Reshaping a minibinder against thiamine phosphate synthase

The starting design was an 89-residue minibinder that sat on bacterial thiamine phosphate synthase with its first strand paired to a target strand and its first helix resting against a target helix. All structures and binding outcomes here were computed, not measured.

Target sequence: MKSLDTTLYFITDSTCVPEERFLPVVEAACKGGATIIQLREKDKSTREYMKLAMATHEITARYGIPLIIDDRVDVALAIGAEGVHVGQSDMPVRLARKLMGADKIVGATTKTVPQALEAFEQGADYLGCGAIYPTTTHVNTVITPVETLK

Starting binder: GKDFTIEVSISSEDDDPEAYSIDVLILAPDLKKKDLKLVREEAKKKVKKLAKALAEELGFKLDQVSEKDPFDDNGLLQFDYELKLKKPN

Co-folded model of the target and the binder:
Amino acid sequence: MKSLDTTLYFITDSTCVPEERFLPVVEAACKGGATIIQLREKDKSTREYMKLAMATHEITARYGIPLIIDDRVDVALAIGAEGVHVGQSDMPVRLARKLMGADKIVGATTKTVPQALEAFEQGADYLGCGAIYPTTTHVNTVITPVETLK
Amino acid sequence: GKDFTIEVSISSEDDDPEAYSIDVLILAPDLKKKDLKLVREEAKKKVKKLAKALAEELGFKLDQVSEKDPFDDNGLLQFDYELKLKKPN
């Protein structure tokens, strides 16, 4: 899905609310106007992550909202998610683009303008610049539209 | 430019099990100073709509909004704010 709207990017993981509230919270975010949603899981097995990602995607797909899987290109492919987001220690952007194909979304975290330009050359559709000023105990990904960095 | 991105996340409060924080980061990389007020107002509307939806689902209400002054980082105008959700009563 190449028509990409990152205006309201809801970034979440299953630990942010009680477990039984997570999927309803995702749906509430969809109803509340999120234009793109990222699922970010740090401590789940592949099978657990896939199960949660499938359940999450069933919701986001009903609203036509792309679901982005953090880190795990294999999970994104396996469940048919709309895209993946990779950081500096994850799969390189060029390889993520190769595996995802031309039609899926690839986002990347970068911290410098040269890194951002390289990520776009390698096939990223959008960037999250690394947080310079943390506002919570959670590290947030900063998202920069492609045309801003030209 | 007129493009901006709003990142939103929700988390439970470590010190208050009956509260949630919604953290918001807004990036407006092509924003001129004359457009700043308009972008902030539009972003606040979008975030409040989302926050109300999350609060309703959780059975909480929006309690507190705090906002930091914007700053310019090499032409990338940034500002953030935090909303608190608290259980009623």
């Amino acid at each position: 899905m190449k028509s990409l709207d990152t205006t309201l990017y809801f970034i979440t993981d299953s630990t942010c609310v009680p477990e039984e509230r997570f999927l309803p919270v995702v749906e509430a975010a969809c109803k509340g106007g999120a234009t793109i949603i990222q699922l970010r899981e740090k401590d789940k097995s592949t099978r657990e992550y896939m199960k949660l990602a499938m359940a999450t995607h069933e919701i986001t797909a009903r609203y036509g909202i792309p679901l982005i899987i953090d880190d795990r290109v294999d999970v994104a492919l396996a469940i048919g998610a709309e895209g993946v987001h990779v950081g500096q220690s994850d799969m390189p952007v060029r390889l993520a683009r190769k595996l995802m194909g031309a039609d899926k979304i690839v986002g990347a975290t970068t911290k410098t303008v040269p890194q951002a330009l390289e990520a776009f050359e390698q096939g990223a559709d959008y960037l999250g610049c690394g947080a310079i000023y943390p506002t919570t105990t959670h590290v947030n990904t900063v998202i920069t539209p492609v045309e801003t960095l030209k | 430019g007129k493009d901006f991105t709003i990142e939103v996340s929700i988390s439970s409060e470590d010190d208050d099990p009956e509260a949630y924080s919604i953290d918001v980061l807004i990036l407006a990389p092509d924003l001129k100073k004359k457009d700043l007020k308009l972008v902030r107002e539009e972003a606040k509307k979008k975030v409040k709509k989302l926050a109300k939806a999350l609060a309703e689902e959780l059975g909480f209400k929006l309690d507190q909004v705090s906002e930091k002054d914007p700053f310019d980082d090499n032409g990338l105008l940034q500002f953030d704010y935090e909303l608190k959700l608290k259980k009623p009563n």

Along the paired strands, binder Ile6 and Val8 made backbone hydrogen bonds with target Thr7, Tyr9 and Ile11, and binder Ser12 continued the pairing to target Cys16. From the binder's helix, Leu50, Leu54 and Leu58 covered a largely nonpolar target surface that included Leu8, Phe10, Val25 and Ala29. The binder's second strand reached a target loop around Val142. Each step began from the best design so far, initially this one.

Step 1 tried Glu7→Asn, which was predicted to bind about as tightly as the start. On the binder's first strand, glutamate had lain against target Ile11 and Val142. The shorter, neutral asparagine kept Ile11 and traded Val142 for target Thr141, hydrogen bonding to its backbone. Binder Leu50 gained a backbone bond to target Gly32, while binder Thr5 lost its bond to target Thr6. The gains and losses may have balanced, and the change was not kept.

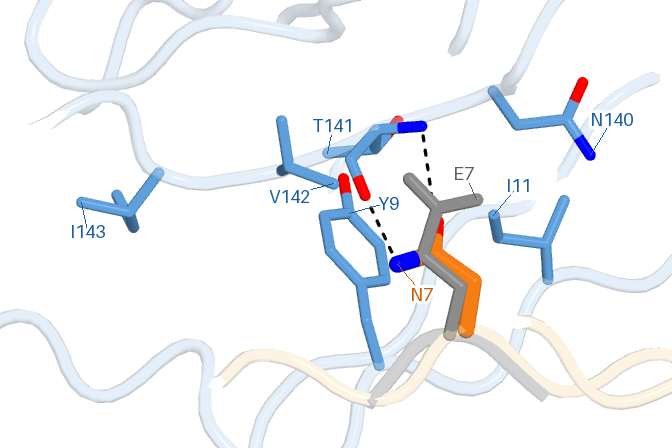
Glu7→Asn near target Ile11, Thr141 and Val142, with the old side chain in gray, the new one in orange and target residues in blue. Only one of the repeated predictions is pictured each time, with dashes for its possible hydrogen bonds; the description keeps to bonds found in a majority of the models.

Step 2 combined Glu7→Arg + Tyr20→Glu + Leu27→Arg + Glu57→Thr, and the variant was predicted to bind far more weakly. It could not be placed reliably on the target. Binder Tyr20 and Leu27, on the second strand, had covered target Val17 and Val142 respectively. Putting charges against these valines was plausibly costly, although the strand change at 7 and the helix change at 57 could also have contributed.

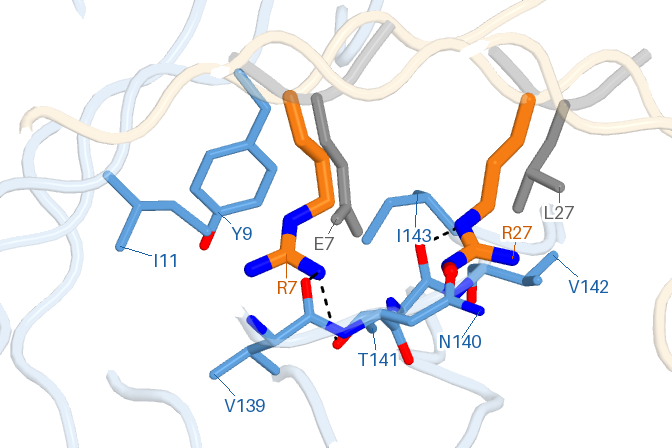
Glu7→Arg and Leu27→Arg near target Tyr9, Ile11 and Val142.

In step 3, Glu57→Ala left predicted binding about the same. This helix glutamate had touched target Pro24, Val25 and Ala28, with a backbone hydrogen bond to target Arg21. Alanine retained only Val25, but the binder shifted, bringing its Ile10 onto target Val17 and its Ala53 onto target Ala28, which binder Leu54 left. The new packing may have compensated for the shorter side chain. The start remained the best design so far.

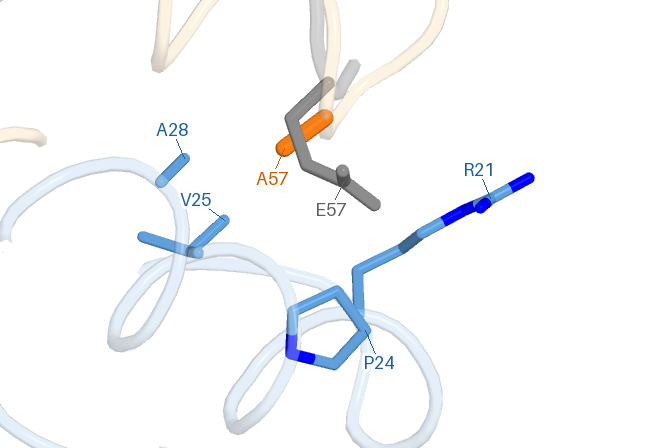
Glu57→Ala beside target Arg21, Pro24, Val25 and Ala28.

Step 4 introduced Glu7→Val + Tyr20→Val + Leu54→Trp + Leu58→Ile and was predicted to bind much more weakly, with no dependable bound arrangement. On the binder's helix, Leu54 had fitted against target Phe10, Ala28 and Ala29, and Leu58 against target Val17 and Val25. Tryptophan may have been too bulky between the helices, but its effect could not be separated from those of the three branched replacements.

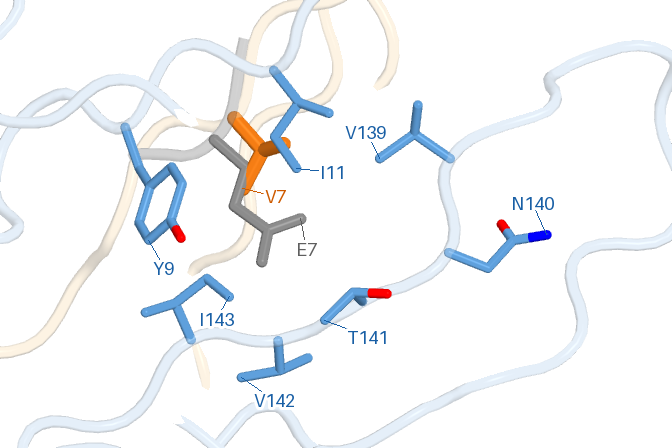
Glu7→Val near target Tyr9, Ile11 and Val142.

Step 5, Phe4→Glu + Leu25→Gly + Leu27→Phe + Phe71→Leu, made little difference to predicted binding and was set aside. Binder position 4, in a loop, now only grazed target Thr7, positions 25 and 27 gave up their packing against target Val142, and position 71 stayed out of steady contact. As the binder moved, it lost the backbone bond to target Cys16 and gained one to target Gly32. This tolerance suggested that covering Val142 was not essential.

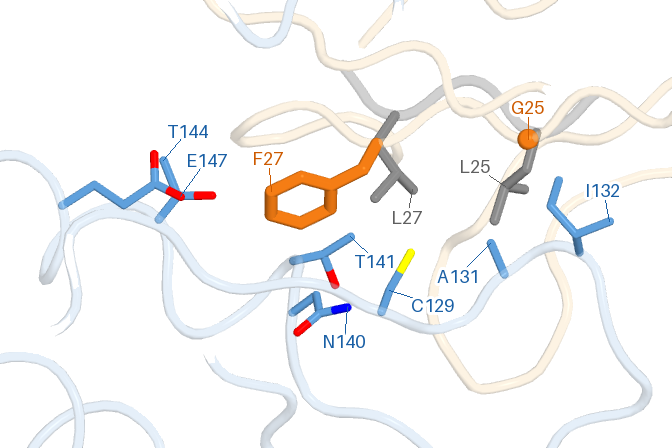
Leu27→Phe and Leu25→Gly near target Cys129, Ile132 and Thr141.

With Ile10→His, step 6 was predicted to bind more weakly. On the first strand, isoleucine had nestled against target Phe10 and Cys16. Histidine kept only Cys16, the binder shifted, and its Ser12 lost the backbone bond to that cysteine. A flat, polar ring probably filled this nonpolar spot less well than a branched hydrocarbon.

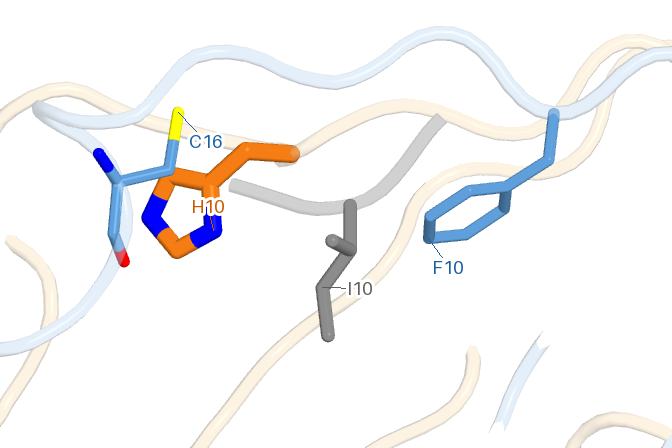
Ile10→His beside target Phe10 and Cys16.

Step 7 made Phe4→Tyr + Ile10→Tyr + Leu50→Trp + Phe71→Leu, giving a design predicted to bind far more weakly. No convincing complex emerged. Binder Ile10 had met target Phe10 and Cys16, and binder Leu50 had met target Leu8, Ala29 and Gly32. Large rings at both sites may have crowded the interface, though neither change was tried alone.

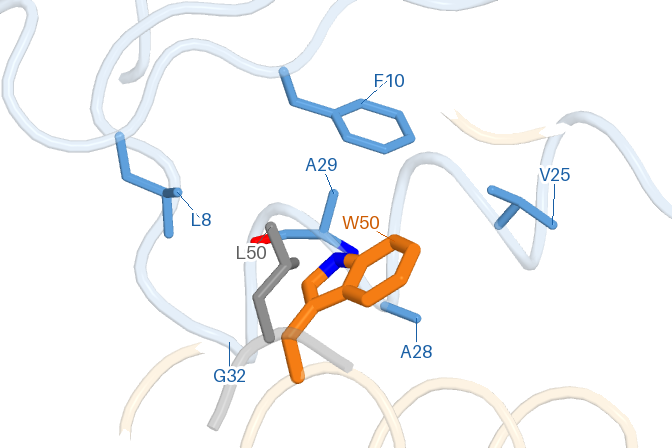
Leu50→Trp among target Leu8, Phe10, Ala29 and Gly32.

The step 8 variant, Phe4→Met + Ile6→Met + Lys49→Ser + Leu58→Tyr, was also predicted to bind much more weakly, and its placement was uncertain. Binder Ile6 had leaned on target Leu8 within the paired strands, and methionine favors strands less than isoleucine does. Tyrosine at binder position 58 also brought bulk and a hydroxyl to a site facing target Val17 and Val25. Either could have mattered, but the cause remained unresolved.

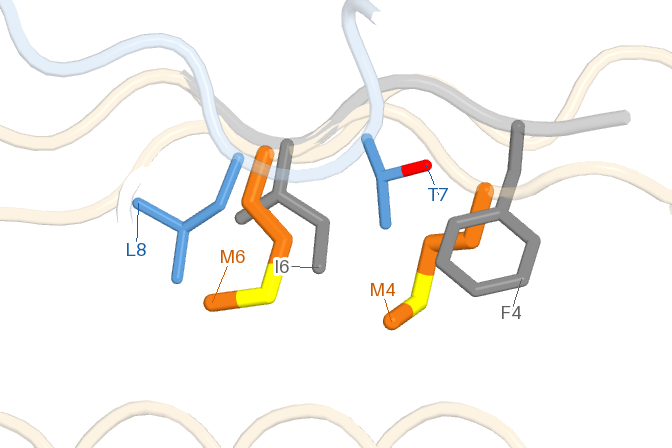
Ile6→Met and Phe4→Met beside target Thr7 and Leu8.

Step 9 tried Ser12→Met, which was predicted to bind more tightly. At the end of the first strand, serine had offered just a backbone hydrogen bond to target Cys16. Methionine preserved it and, with a shift of the binder, added packing against target Cys16, Val17 and Pro18. Its long, flexible side chain likely buried nonpolar loop surface beyond serine's reach. This became the best design so far, and Met12 was carried forward.

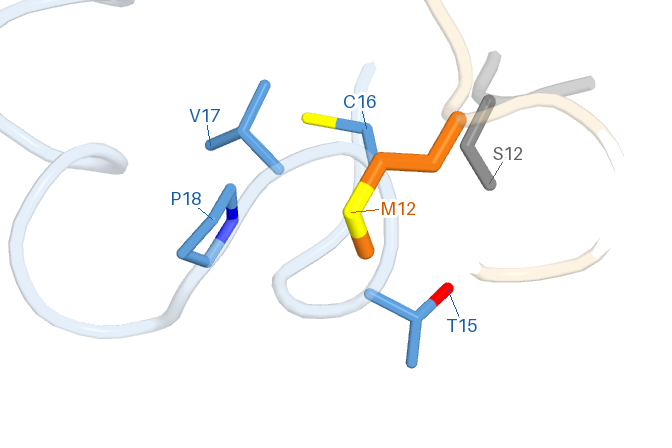
Ser12→Met beside target Thr15, Cys16, Val17 and Pro18.

Step 10 added Phe4→Tyr + Ile10→Thr + Leu50→Glu + Glu57→Arg and was predicted to bind far more weakly than the Met12 design. There was no trustworthy bound structure to inspect. Glutamate at binder position 50 would have put a charge against target Leu8 and Ala29, where giving up its surrounding water is expensive, and threonine at 10 offered target Phe10 less nonpolar surface. Both were plausible contributors.

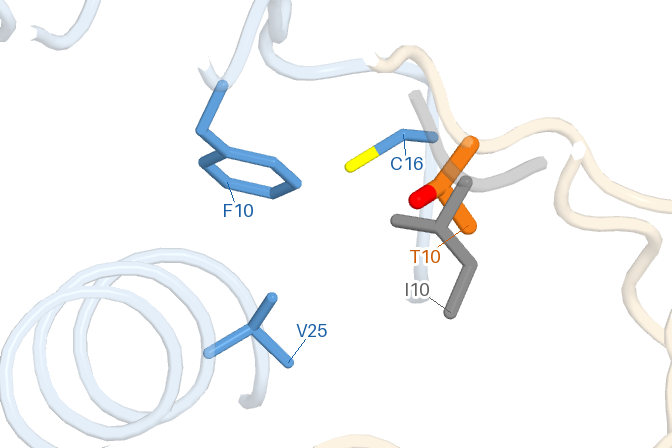
Ile10→Thr near target Phe10, Cys16 and Val25, with the variant laid onto the earlier design's pose.

In step 11, Ile6→Leu + Lys49→Arg + Leu76→Val + Leu77→Ile gave essentially unchanged predicted binding. Binder Leu6 preserved the strand bonds and the contact with target Leu8, while binder Arg49 added a hydrogen bond to the backbone of target Lys31. On the fifth strand, position 76 moved from target Thr141 and Ile143 to Val142, and position 77 still had no steady partner. These conservative changes seemed to offer equivalent chemistry, and none was kept.

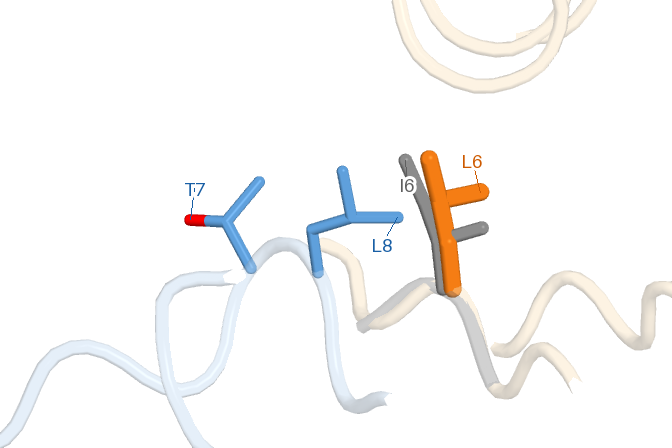
Ile6→Leu beside target Thr7 and Leu8.

Step 12 combined Thr5→Asn + Ser9→Thr + Ser11→Arg + Leu50→Ile, and the variant was predicted to bind more tightly. On the binder's first strand, Asn5 kept a hydrogen bond to target Thr6, added one to its backbone and touched target Ile143. Binder Thr9, with its extra methyl group, settled against target Ile11, whereas Arg11 only brushed target Cys16, as serine had. On the helix, Ile50 retained leucine's contacts and also reached target Ala34.

The binder shifted too, so that its Gly1 hydrogen bonded to target Thr7, its Val8 met target Leu8 and its Asp73 met target Tyr133. Several small improvements in fit may have added up, but no single change could be credited. All four were carried forward in the new best design so far.

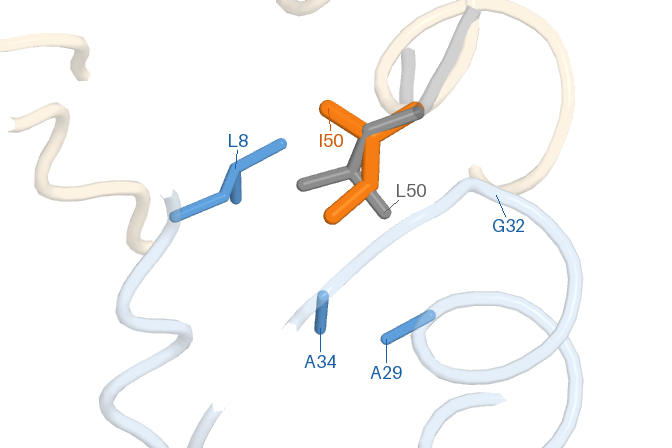
Leu50→Ile among target Leu8, Ala29, Gly32 and Ala34.

Step 13, Glu7→Asp + Ile50→Lys + Ala53→Pro + Asp73→Asn, was predicted to bind far more weakly. Binder Lys50 lost the snug contacts with target Leu8, Ala29, Gly32 and Ala34, and Asn73 left target Tyr133. The strand pairing appeared to slip, since binder Asp7 now bonded to target Thr6 and binder Val8 to target Thr7. A charge at a nonpolar site, together with a helix-breaking proline, could have driven this rearrangement.

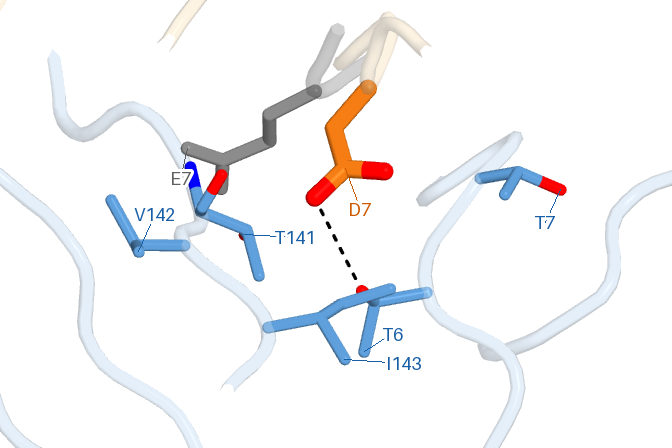
Glu7→Asp near target Thr6, Thr7 and Thr141, with the old binder laid onto the new pose.

After Lys49→Gly in step 14, predicted binding was about the same. The helix lysine had rested on target Gly32, which glycine hardly reached. Binder Ile50 gained contact with target Phe10, while binder Asn5 and Val8 lost some of theirs. Removing the whole side chain at so little cost suggested that it contributed little. The change was not adopted.

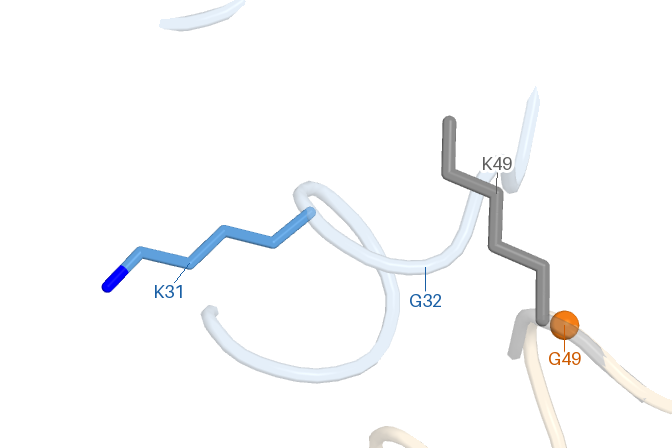
Lys49→Gly beside target Lys31 and Gly32.

Step 15 tried Lys49→Leu, which was predicted to bind about as tightly as the best design so far. Leucine merely skimmed target Gly32, and other contacts held. This position apparently offered no pocket to reward a nonpolar side chain, and lysine stayed.

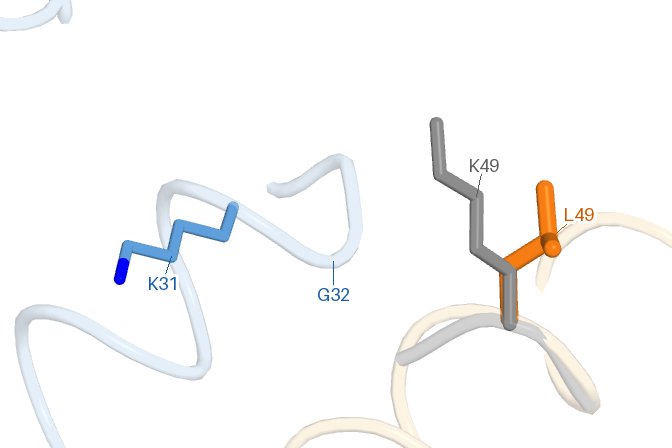
Lys49→Leu beside target Lys31 and Gly32.

With Asn5→Leu + Glu7→Gln + Leu25→Val + Lys46→Gln, step 16 was predicted to bind much more weakly. Binder Leu5, whose side chain cannot hydrogen bond, left target Thr6 for Tyr9. Binder Gln7 kept target Ile11 but lost Thr141, Val25 had no steady contact, and Gln46 on the helix loosened from target Thr7. In the shifted complex, binder Gly1, Ile10 and Ile50 also lost contacts. Weaker polar anchoring at the start of the strand may have unsettled the rest, though the changes were not separated.

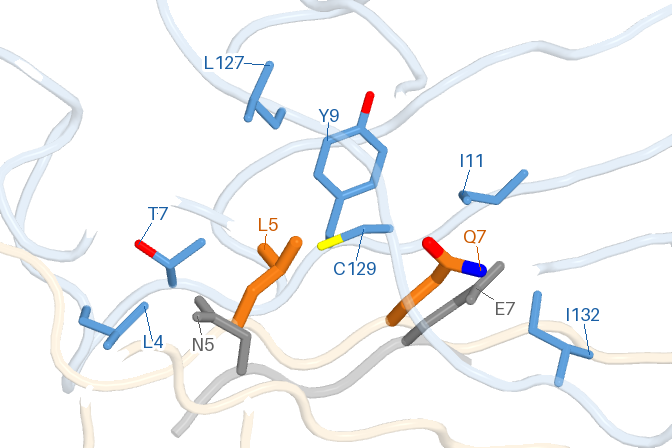
Glu7→Gln and Asn5→Leu near target Thr7, Tyr9 and Ile11.

Step 17 introduced Asp23→Thr + Leu27→Phe + Leu54→Val + Glu57→Asp and was predicted to bind far more weakly, with no reliable position on the target. Binder Leu54 had reached target Phe10 and Ala29, and Glu57 had lain along the target helix. Shortening both may have left a gap. Alanine at 57 and phenylalanine at 27 had been tolerated in earlier designs, making Val54 a reasonable suspect, though an unproven one.

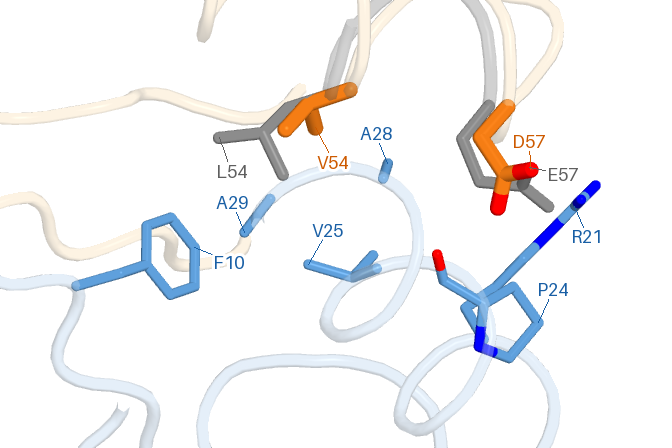
Glu57→Asp and Leu54→Val near target Phe10, Arg21, Val25 and Ala29.

In step 18, Leu76→Phe produced no clear difference in predicted binding and was not kept. The fifth-strand leucine had touched target Tyr133, but phenylalanine found no steady partner. Binder Asn5, Leu27 and Asp73 also lost packing against target Ile143, Val142 and Tyr133, respectively. These losses did not explain the level outcome, unless this target loop contributed little.

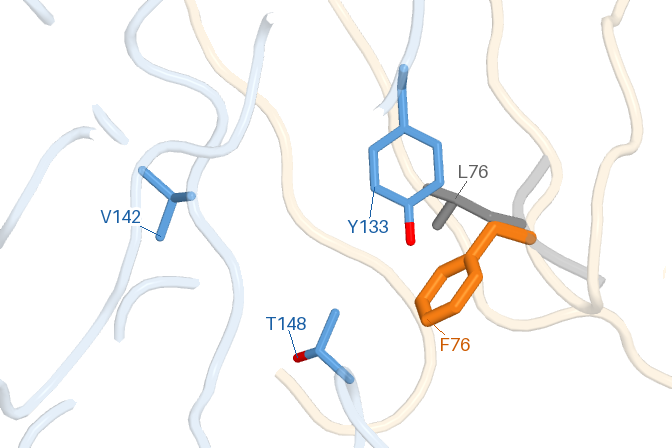
Leu76→Phe near target Tyr133, Val142 and Thr148.

The best design overall came from step 12. It carried Thr5→Asn + Ser9→Thr + Ser11→Arg + Ser12→Met + Leu50→Ile, had a confidently modelled interface and was predicted to bind more tightly than the start.

Final binder: GKDFNIEVTIRMEDDDPEAYSIDVLILAPDLKKKDLKLVREEAKKKVKKIAKALAEELGFKLDQVSEKDPFDDNGLLQFDYELKLKKPN

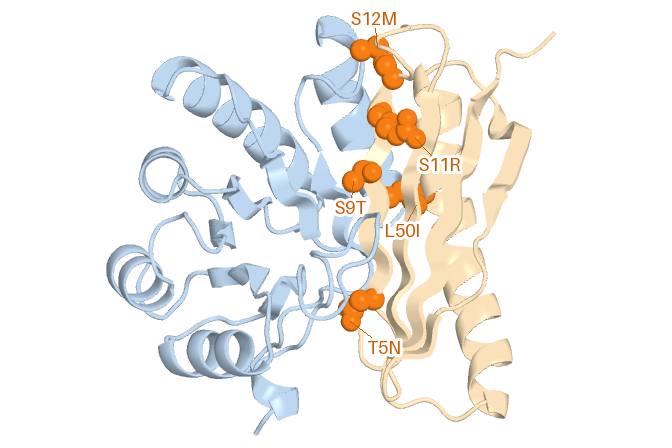
The whole final complex, with the target in pale blue, the binder in pale orange and the side chains that differ from the start as orange spheres.

For this target, the predictions favored a binder strand paired with target Thr7, Tyr9 and Ile11 and lined with medium-sized nonpolar side chains: isoleucine or leucine at binder position 6, valine at 8 and isoleucine at 10. Methionine at 12, covering target Cys16 to Pro18, was the only gain traced to a single change. Asparagine at 5, bonding to target Thr6, and threonine at 9 were favored as part of a group. On the helix, the favored pattern was isoleucine or leucine at 50 and leucine at 54 and 58, over the target surface around Leu8, Phe10, Val25 and Ala29.

The predictions left more freedom at binder positions 49 and 76, and tolerated asparagine at 7 and alanine at 57. They disfavored histidine at 10, along with combinations that put charge at 50, large rings at 10, 50, 54 or 58, smaller side chains at 10 or 54, leucine at 5 or proline in the helix. Above all, they favored keeping the strand pairing and its closely fitted nonpolar core while extending packing onto the target loop around Val17.